The binder covers a largely helical surface of a MerR family transcriptional regulator from Pseudomonadota, where leucines, valine and methionine lie alongside several arginines and a short loop. It is a nanobody, numbered here sequentially along its chain rather than by an antibody scheme, and the target is numbered the same way.

Target sequence: MRRPRSPLHVEAMLDDLWLDMDALCRAAGVDAGWVRMRTAEGLLPAPPLGARDEGRFDAALLRRVRRMALLERDFDAVPELAALVADMEAEIERLRRRLDALAGLGWDEPR

Starting nanobody: QVQLVESGGGLVQAGGSLRLSCAASGNLSSFRMMGWYRQTPGSQRELVATIVVFSDDNAGNTNYVDSVKGRFTISGDNAKNTVYLQMSSLKPEDTAVYYCNLLDFLDNTVDEYDYWGQGTQVTVSS

In silico complex, binder last:
């Protein structure tokens, strides 16, 4: 089933997104301690070039942080489980894209 | 359903200024990215400026395409659900249709959904 919107528009807009720590935390409903602890545990990538707690966070990190926070909040997942689910979902999506590329054509995708 | 209404376009001489406004209405999430894109005939829309918007304050991270840095400023007014693009030192190459855009980050999912305004013409004469 195809996605309801053109992914190209959204992905292009997200390439221009950047957030500082305060904005990231507000966007995901977490605090900086949450982010730092999960980074220290290897569940989030290390901060980009610059200070450990400061920097420029991109859309990929935002999506991961929001996904993990949602799983922890809505399913009471411990952080390691939330990260595992996020990883598995990302892998499933990657594999689906590879299958679509091999098949040539996906299909109809309504709303 | 979200609607975007643009205003403030028009004809201006090179070196002049214009202020575009984009008012958003409807069911908006607390976290959004808003911005302006522009398009000339025969070309794809290109980024002009974006601002990260939260419902509870006007502060937000901004981004600009290199060609407008120092001349254009994007800002928000959350009380009015409106963003502005202050365009100064306008050049003929800034002539385009300017589109307001909103990317809504839905509160209870990881999905994003985008909305576009109808566009407003900006014409800069030499």

Nothing here is measured: the structures are computed, and each change in binding reflects how a model judges the variant's predicted interface. Every round mutates the incumbent, meaning the best design so far, and is compared with it.

Round 1. What happens on changing the binder's phenylalanine 105 to aspartate, in CDR3?

Result: The predicted effect is negative, and the starting design remains the incumbent. Phe105 rests against the target's Leu14 and Leu62, whereas Asp105 finds no lasting partner. The nanobody also moves on the target, losing contacts that include those of its Met33 with target Met13 and its Leu103 with target Val10. A short, charged side chain is probably a poor substitute for a ring that covers exposed leucines.

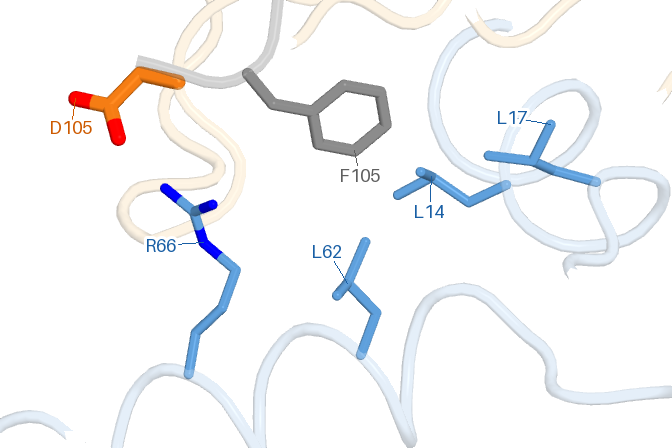
Phenylalanine 105 to aspartate near target Leu14, Leu17, Leu62 and Arg66, with the old side chain gray, the new one orange and target residues blue. Dashes in these pictures mark polar contacts in a single prediction; the description keeps to bonds found in a majority of the models.

Round 2. How does the binder fare with phenylalanine 54 to tyrosine in CDR2, together with aspartate 114 to glycine in CDR3?

Result: The pair has a strongly negative predicted effect and is dropped. In the incumbent, Phe54 lies across the target's Ala23, Arg26 and Ala27, and Asp114 touches target Val10. The variant cannot be placed reliably on the target, so there are no new contacts to interpret. The added hydroxyl might fit badly, or glycine might loosen the loop, but this round cannot separate the two.

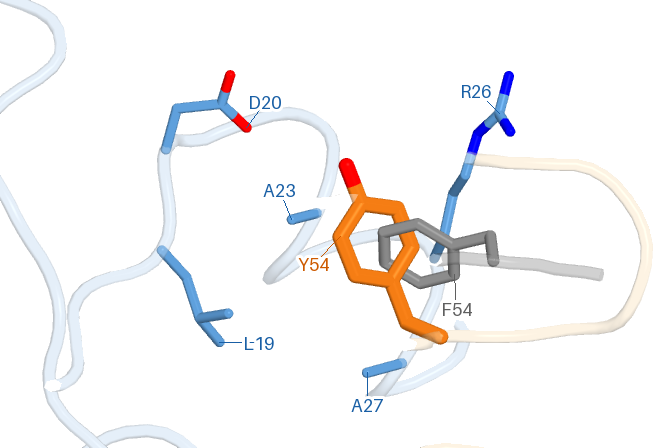
Phenylalanine 54 to tyrosine, with target Leu19, Asp20, Ala23, Arg26 and Ala27.

Round 3. What follows from aspartate 57 to tyrosine, in CDR2?

Result: The predicted effect is neutral, so the incumbent stays. The binder's Asp57 forms a salt bridge with target Arg26, and Tyr57 leans against that arginine instead. The neighboring Asp56 loses its own bridge to Arg26, and binder Asn61 loses a hydrogen bond to the backbone of target Asp20. Aromatic rings can sit comfortably against arginine, which may offset the lost charge pairing.

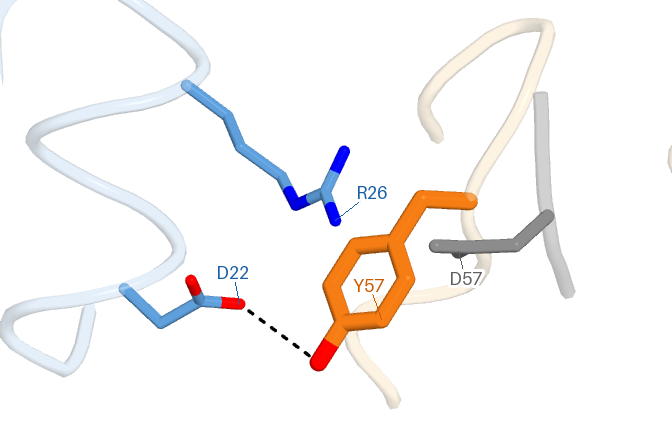
Aspartate 57 to tyrosine, with target Asp22 and Arg26.

Round 4. What does tyrosine 113 to alanine do in CDR3?

Result: Predicted binding is essentially unchanged, and Tyr113 is retained. Neither side chain keeps up a contact with the target, which probably explains why removing so large a ring costs little. The binder's Tyr37 does come away from target Met13, without an evident penalty.

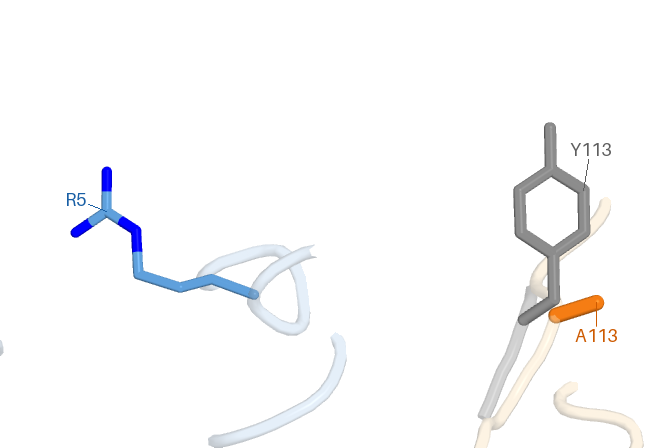
Tyrosine 113 to alanine, with target Arg5.

Round 5. What comes of phenylalanine 105 to glutamine?

Result: Here the predicted effect is strongly negative, and the mutation is discarded. The binder gives up the ring that covers target Leu14 and Leu62, and the model no longer settles on a trustworthy arrangement of the complex. Glutamine is uncharged, so the trouble with aspartate was probably more than charge. Both results suggest that this patch favors a large nonpolar side chain.

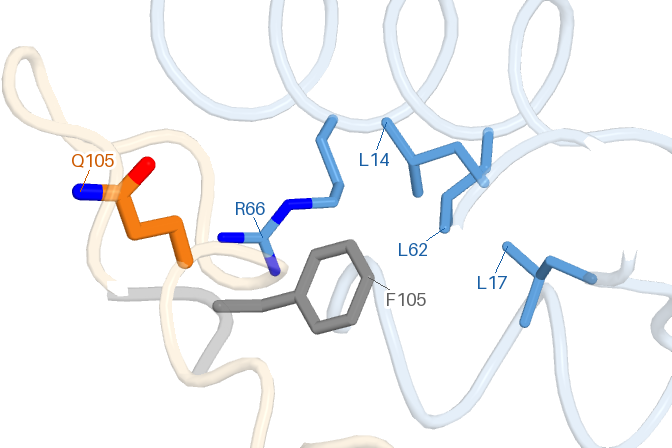
Phenylalanine 105 to glutamine, with the variant laid onto the earlier design's pose, beside target Leu14, Leu17, Leu62 and Arg66.

Round 6. How does leucine 106 to proline, in CDR3, affect the complex?

Result: The predicted effect is positive, and the Pro106 variant becomes the incumbent. Both residues hydrogen-bond to target Arg66 through their backbone, so the visible changes lie elsewhere. The binder's Tyr37 now touches target His9 and hydrogen-bonds to its backbone, and binder Met33 reaches target Asp16. A few contacts lapse, including that of binder Leu103 with target Met13. Proline restricts the backbone and may hold CDR3 in a shape that seats the nanobody better.

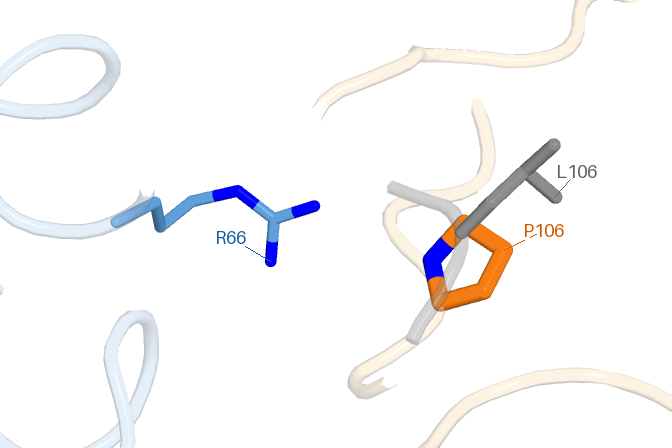
Leucine 106 to proline, with target Arg66.

Round 7. What is the effect of methionine 33 to valine, in CDR1?

Result: It is neutral in the prediction, and Met33 stays. The long methionine reaches the target's Met13, Asp16 and Leu17, while valine reaches only Met13. The binder's Leu103 regains contact with Met13, although its Leu47 slips off that residue and its Phe105 off target Leu14. Nearby nonpolar side chains may be able to share the work of covering Met13.

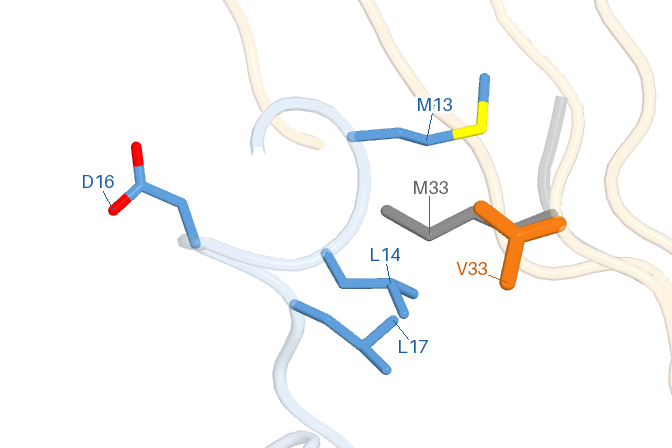
Methionine 33 to valine, with target Met13, Leu14, Asp16 and Leu17.

Round 8. What happens with aspartate 111 to glutamate, in CDR3?

Result: The mutation has no appreciable predicted effect and is not carried forward. In the incumbent, Asp111 forms a salt bridge with Arg3, near the start of the target chain. The longer Glu111 lacks that bridge and only grazes target Arg66. Exposed charge pairs near a chain end are often transient, and this one seems to contribute little.

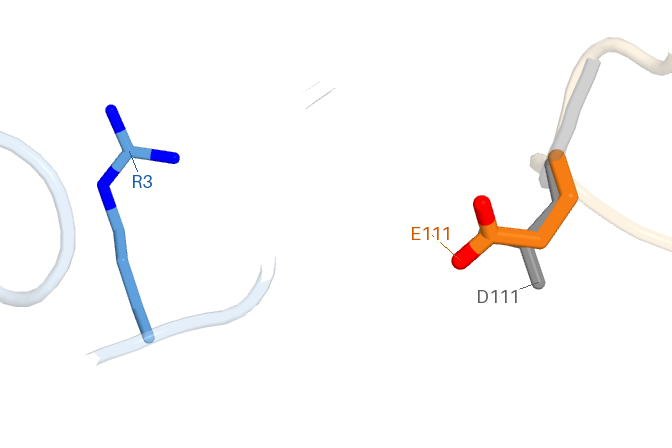
Aspartate 111 to glutamate, with target Arg3.

Round 9. How does the interface respond to leucine 103 to aspartate, in CDR3?

Result: The predicted effect is negative, so Leu103 is kept. Leucine nestles against the target's Val10 and Leu14, which aspartate hardly reaches. The binder's Met33 also leaves target Met13 and Asp16, and its Tyr37 no longer lies against His9. New contacts from binder Leu47 and Asn63 do not make up the difference. A carboxylate likely pays for shedding water here, with no positive partner in return.

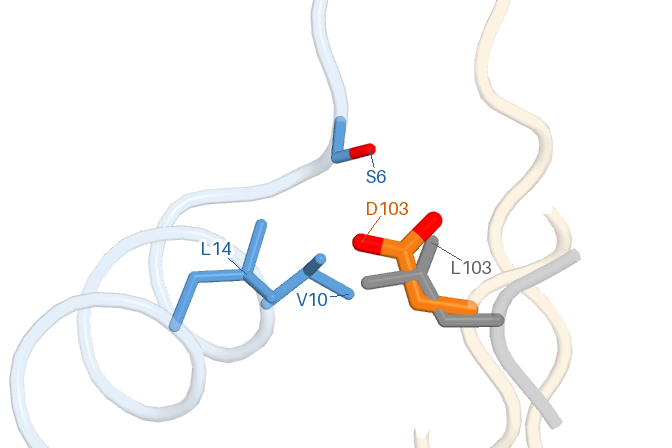
Leucine 103 to aspartate, with target Ser6, Val10 and Leu14.

Round 10. What does aspartate 114 to leucine bring?

Result: A positive predicted effect makes this the new incumbent, carrying Pro106 and Leu114. Asp114 touches the target's His9 and Val10 and hydrogen-bonds to the histidine. Leucine gives up that bond but lies against both residues. The binder's Leu103 also returns to target Met13, while its Met33 leaves Asp16. Extending the nonpolar cover over this helix appears to be worth more than the hydrogen bond.

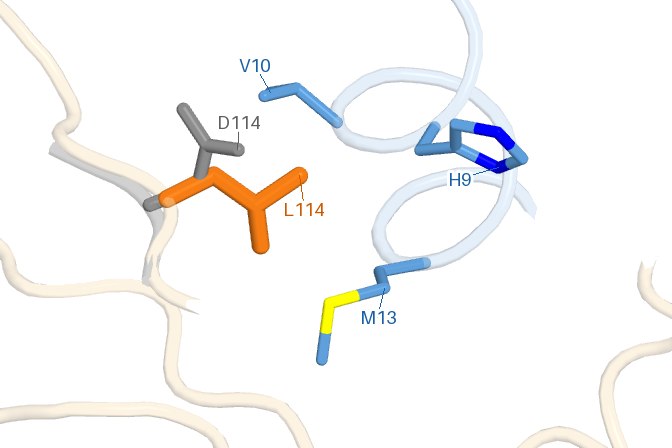
Aspartate 114 to leucine, with target His9, Val10 and Met13.

Round 11. What follows from valine 52 to phenylalanine, in CDR2?

Result: The predicted effect is large and negative, and the incumbent stands. Both side chains rest on Leu19 in the target's loop, so the contacts do not explain the drop. One possibility is that the space suits a compact valine and cannot comfortably hold a ring.

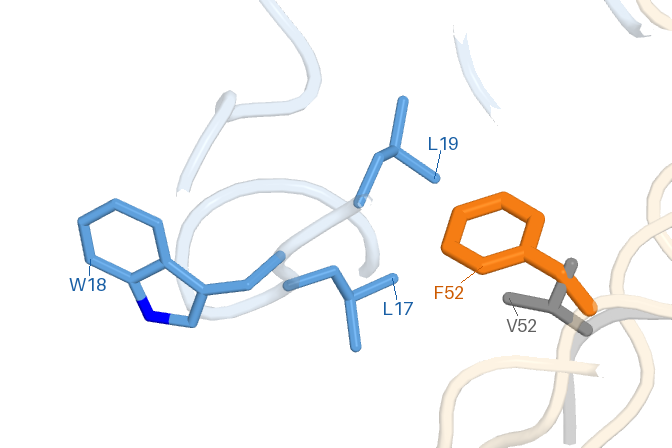
Valine 52 to phenylalanine, with target Leu17, Trp18 and Leu19.

Round 12. How does methionine 34 to isoleucine, in CDR1, play out?

Result: Its predicted effect is negative, and Met34 remains. Either residue merely brushes target Met13. Farther away, the binder loses the hydrogen bonds from Tyr37 to the backbone of target His9 and from the backbone of Asp107 to target Arg73. This position usually points into a nanobody's core, so a branched side chain may act indirectly by nudging the binding surface.

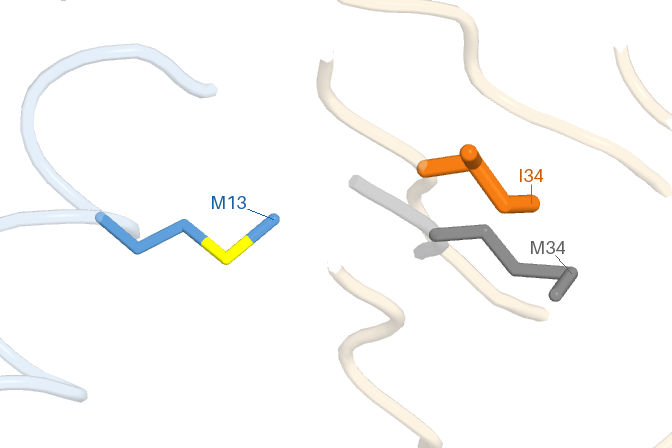
Methionine 34 to isoleucine, with target Met13.

Round 13. What happens when phenylalanine 54 to aspartate is combined with leucine 103 to valine?

Result: Together they have a strongly negative predicted effect, and neither is kept. Asp54 gains a salt bridge with target Arg26 but gives up the ring's broad contact with Ala23, Arg26 and Ala27. Val103 holds on to target Leu14 but falls short of Val10 and Met13, and binder Tyr37 loses its hydrogen bond to target His9. Both mutations reduce nonpolar coverage, a plausible cause, though their shares of the loss are unknown.

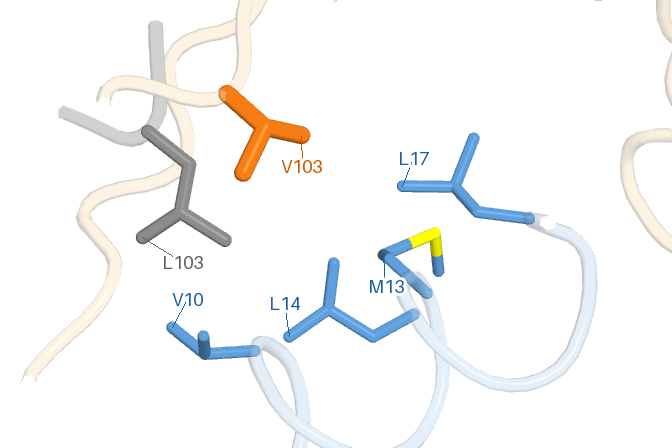
Leucine 103 to valine, with target Val10, Met13, Leu14 and Leu17.

Round 14. What comes of asparagine 101 to valine with aspartate 107 to proline, both in CDR3?

Result: The predicted effect is positive, and both mutations join the incumbent. Val101 touches target Met13 as asparagine does, but offers it a nonpolar surface. Pro107 loses the backbone hydrogen bond to target Arg73 and only skims Leu70 and Arg73. Meanwhile, the backbones of binder Phe105 and Asp111 gain hydrogen bonds to target Arg66, and binder Leu47 meets target Ala12. A better match to Met13, a stiffer loop, or both could be responsible.

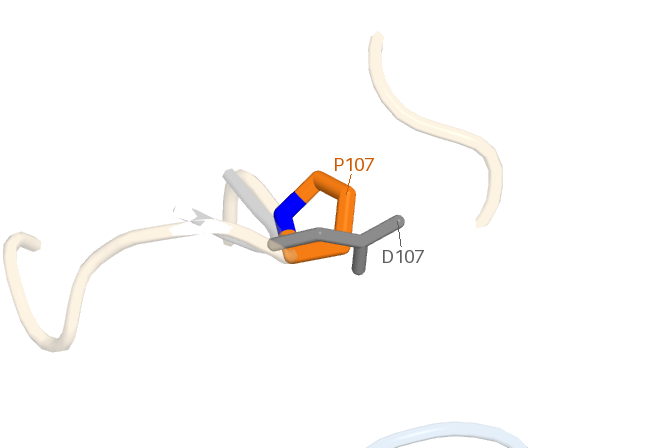
Aspartate 107 to proline, with no target residue close enough to be drawn.

Round 15. What does proline 107 to leucine do?

Result: The predicted effect is neutral, leaving Pro107 in place. Where proline makes only glancing contact, leucine reaches the target's Ala28 and Gly29 and restores the backbone hydrogen bond to Arg73. The binder's Phe54, however, loses target Ala27. Extra contacts need not improve a prediction, and proline's rigidity does not appear essential at this position.

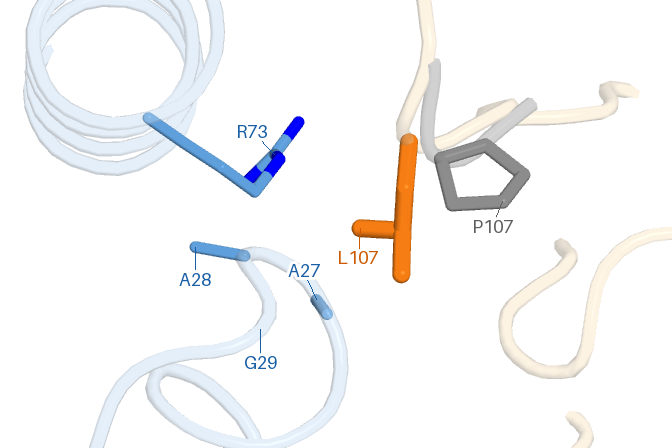
Proline 107 to leucine, with target Ala27, Ala28, Gly29 and Arg73.

Round 16. How does the binder fare with leucine 103 to phenylalanine and phenylalanine 105 to leucine?

Result: The swap is strongly negative in its predicted effect and is rejected. Phe103 touches the target's Val10, Met13 and Leu14, just as leucine does. Leu105 keeps the contact and backbone hydrogen bond with target Arg66 but misses Leu14 and Leu62, and binder Leu114 comes away from target His9. The uncovered leucines echo the earlier results at 105, although crowding by Phe103 could also contribute. Keeping both positions nonpolar is evidently not enough.

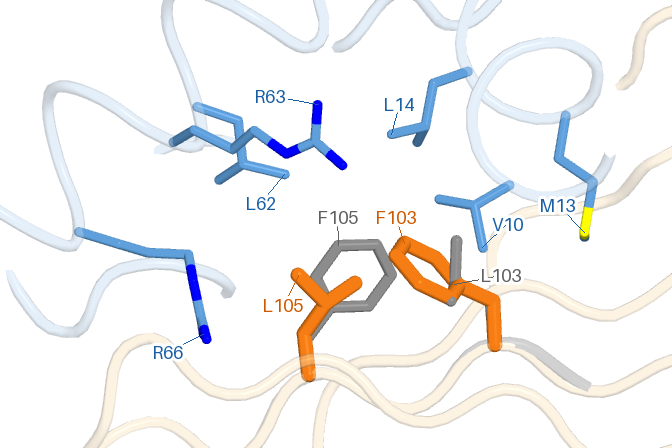
Leucine 103 to phenylalanine and phenylalanine 105 to leucine, with target Val10, Met13, Leu14, Leu62, Arg63 and Arg66.

The best design overall is the incumbent from round 14, with Val101, Pro106, Pro107 and Leu114, all in CDR3. Its interface is modelled with confidence, and the predicted effect relative to the start is strongly positive.

Final nanobody: QVQLVESGGGLVQAGGSLRLSCAASGNLSSFRMMGWYRQTPGSQRELVATIVVFSDDNAGNTNYVDSVKGRFTISGDNAKNTVYLQMSSLKPEDTAVYYCVLLDFPPNTVDEYLYWGQGTQVTVSS

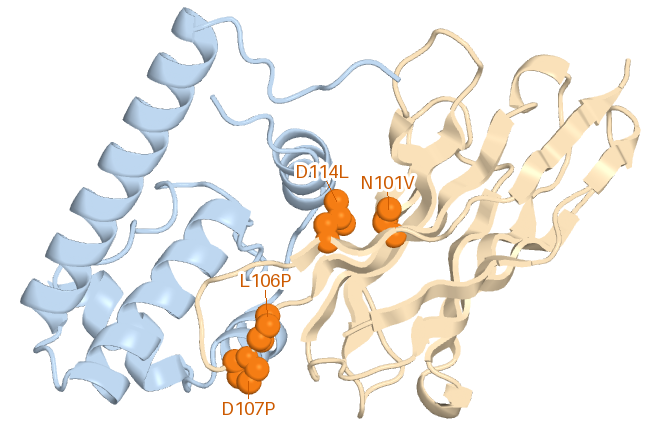
The whole final complex, with the target pale blue, the binder pale orange and the side chains that differ from the start as orange spheres.

For this target, the predictions favor well-fitted nonpolar cover over His9, Val10, Met13, Leu14 and Leu62. The binder supplies it with phenylalanine at 105 and leucines at 103 and 114, joined by Val101, which is tested only alongside Pro107. Proline is favored at 106, in a loop whose backbone hydrogen-bonds to target Arg66. In CDR2, compact Val52 suits target Leu19, and Phe54 covers Ala23, Arg26 and Ala27, though it is never varied alone.

Binder acids pair with the target's Arg26 and Arg63, but the bridges to Arg26 appear replaceable. Binder positions 33, 57, 107, 111 and 113 tolerate the alternatives tried. The predictions argue against polar side chains at 105, aspartate at 103, a bulky ring at 52, isoleucine at 34, and exchanging the residues at 103 and 105.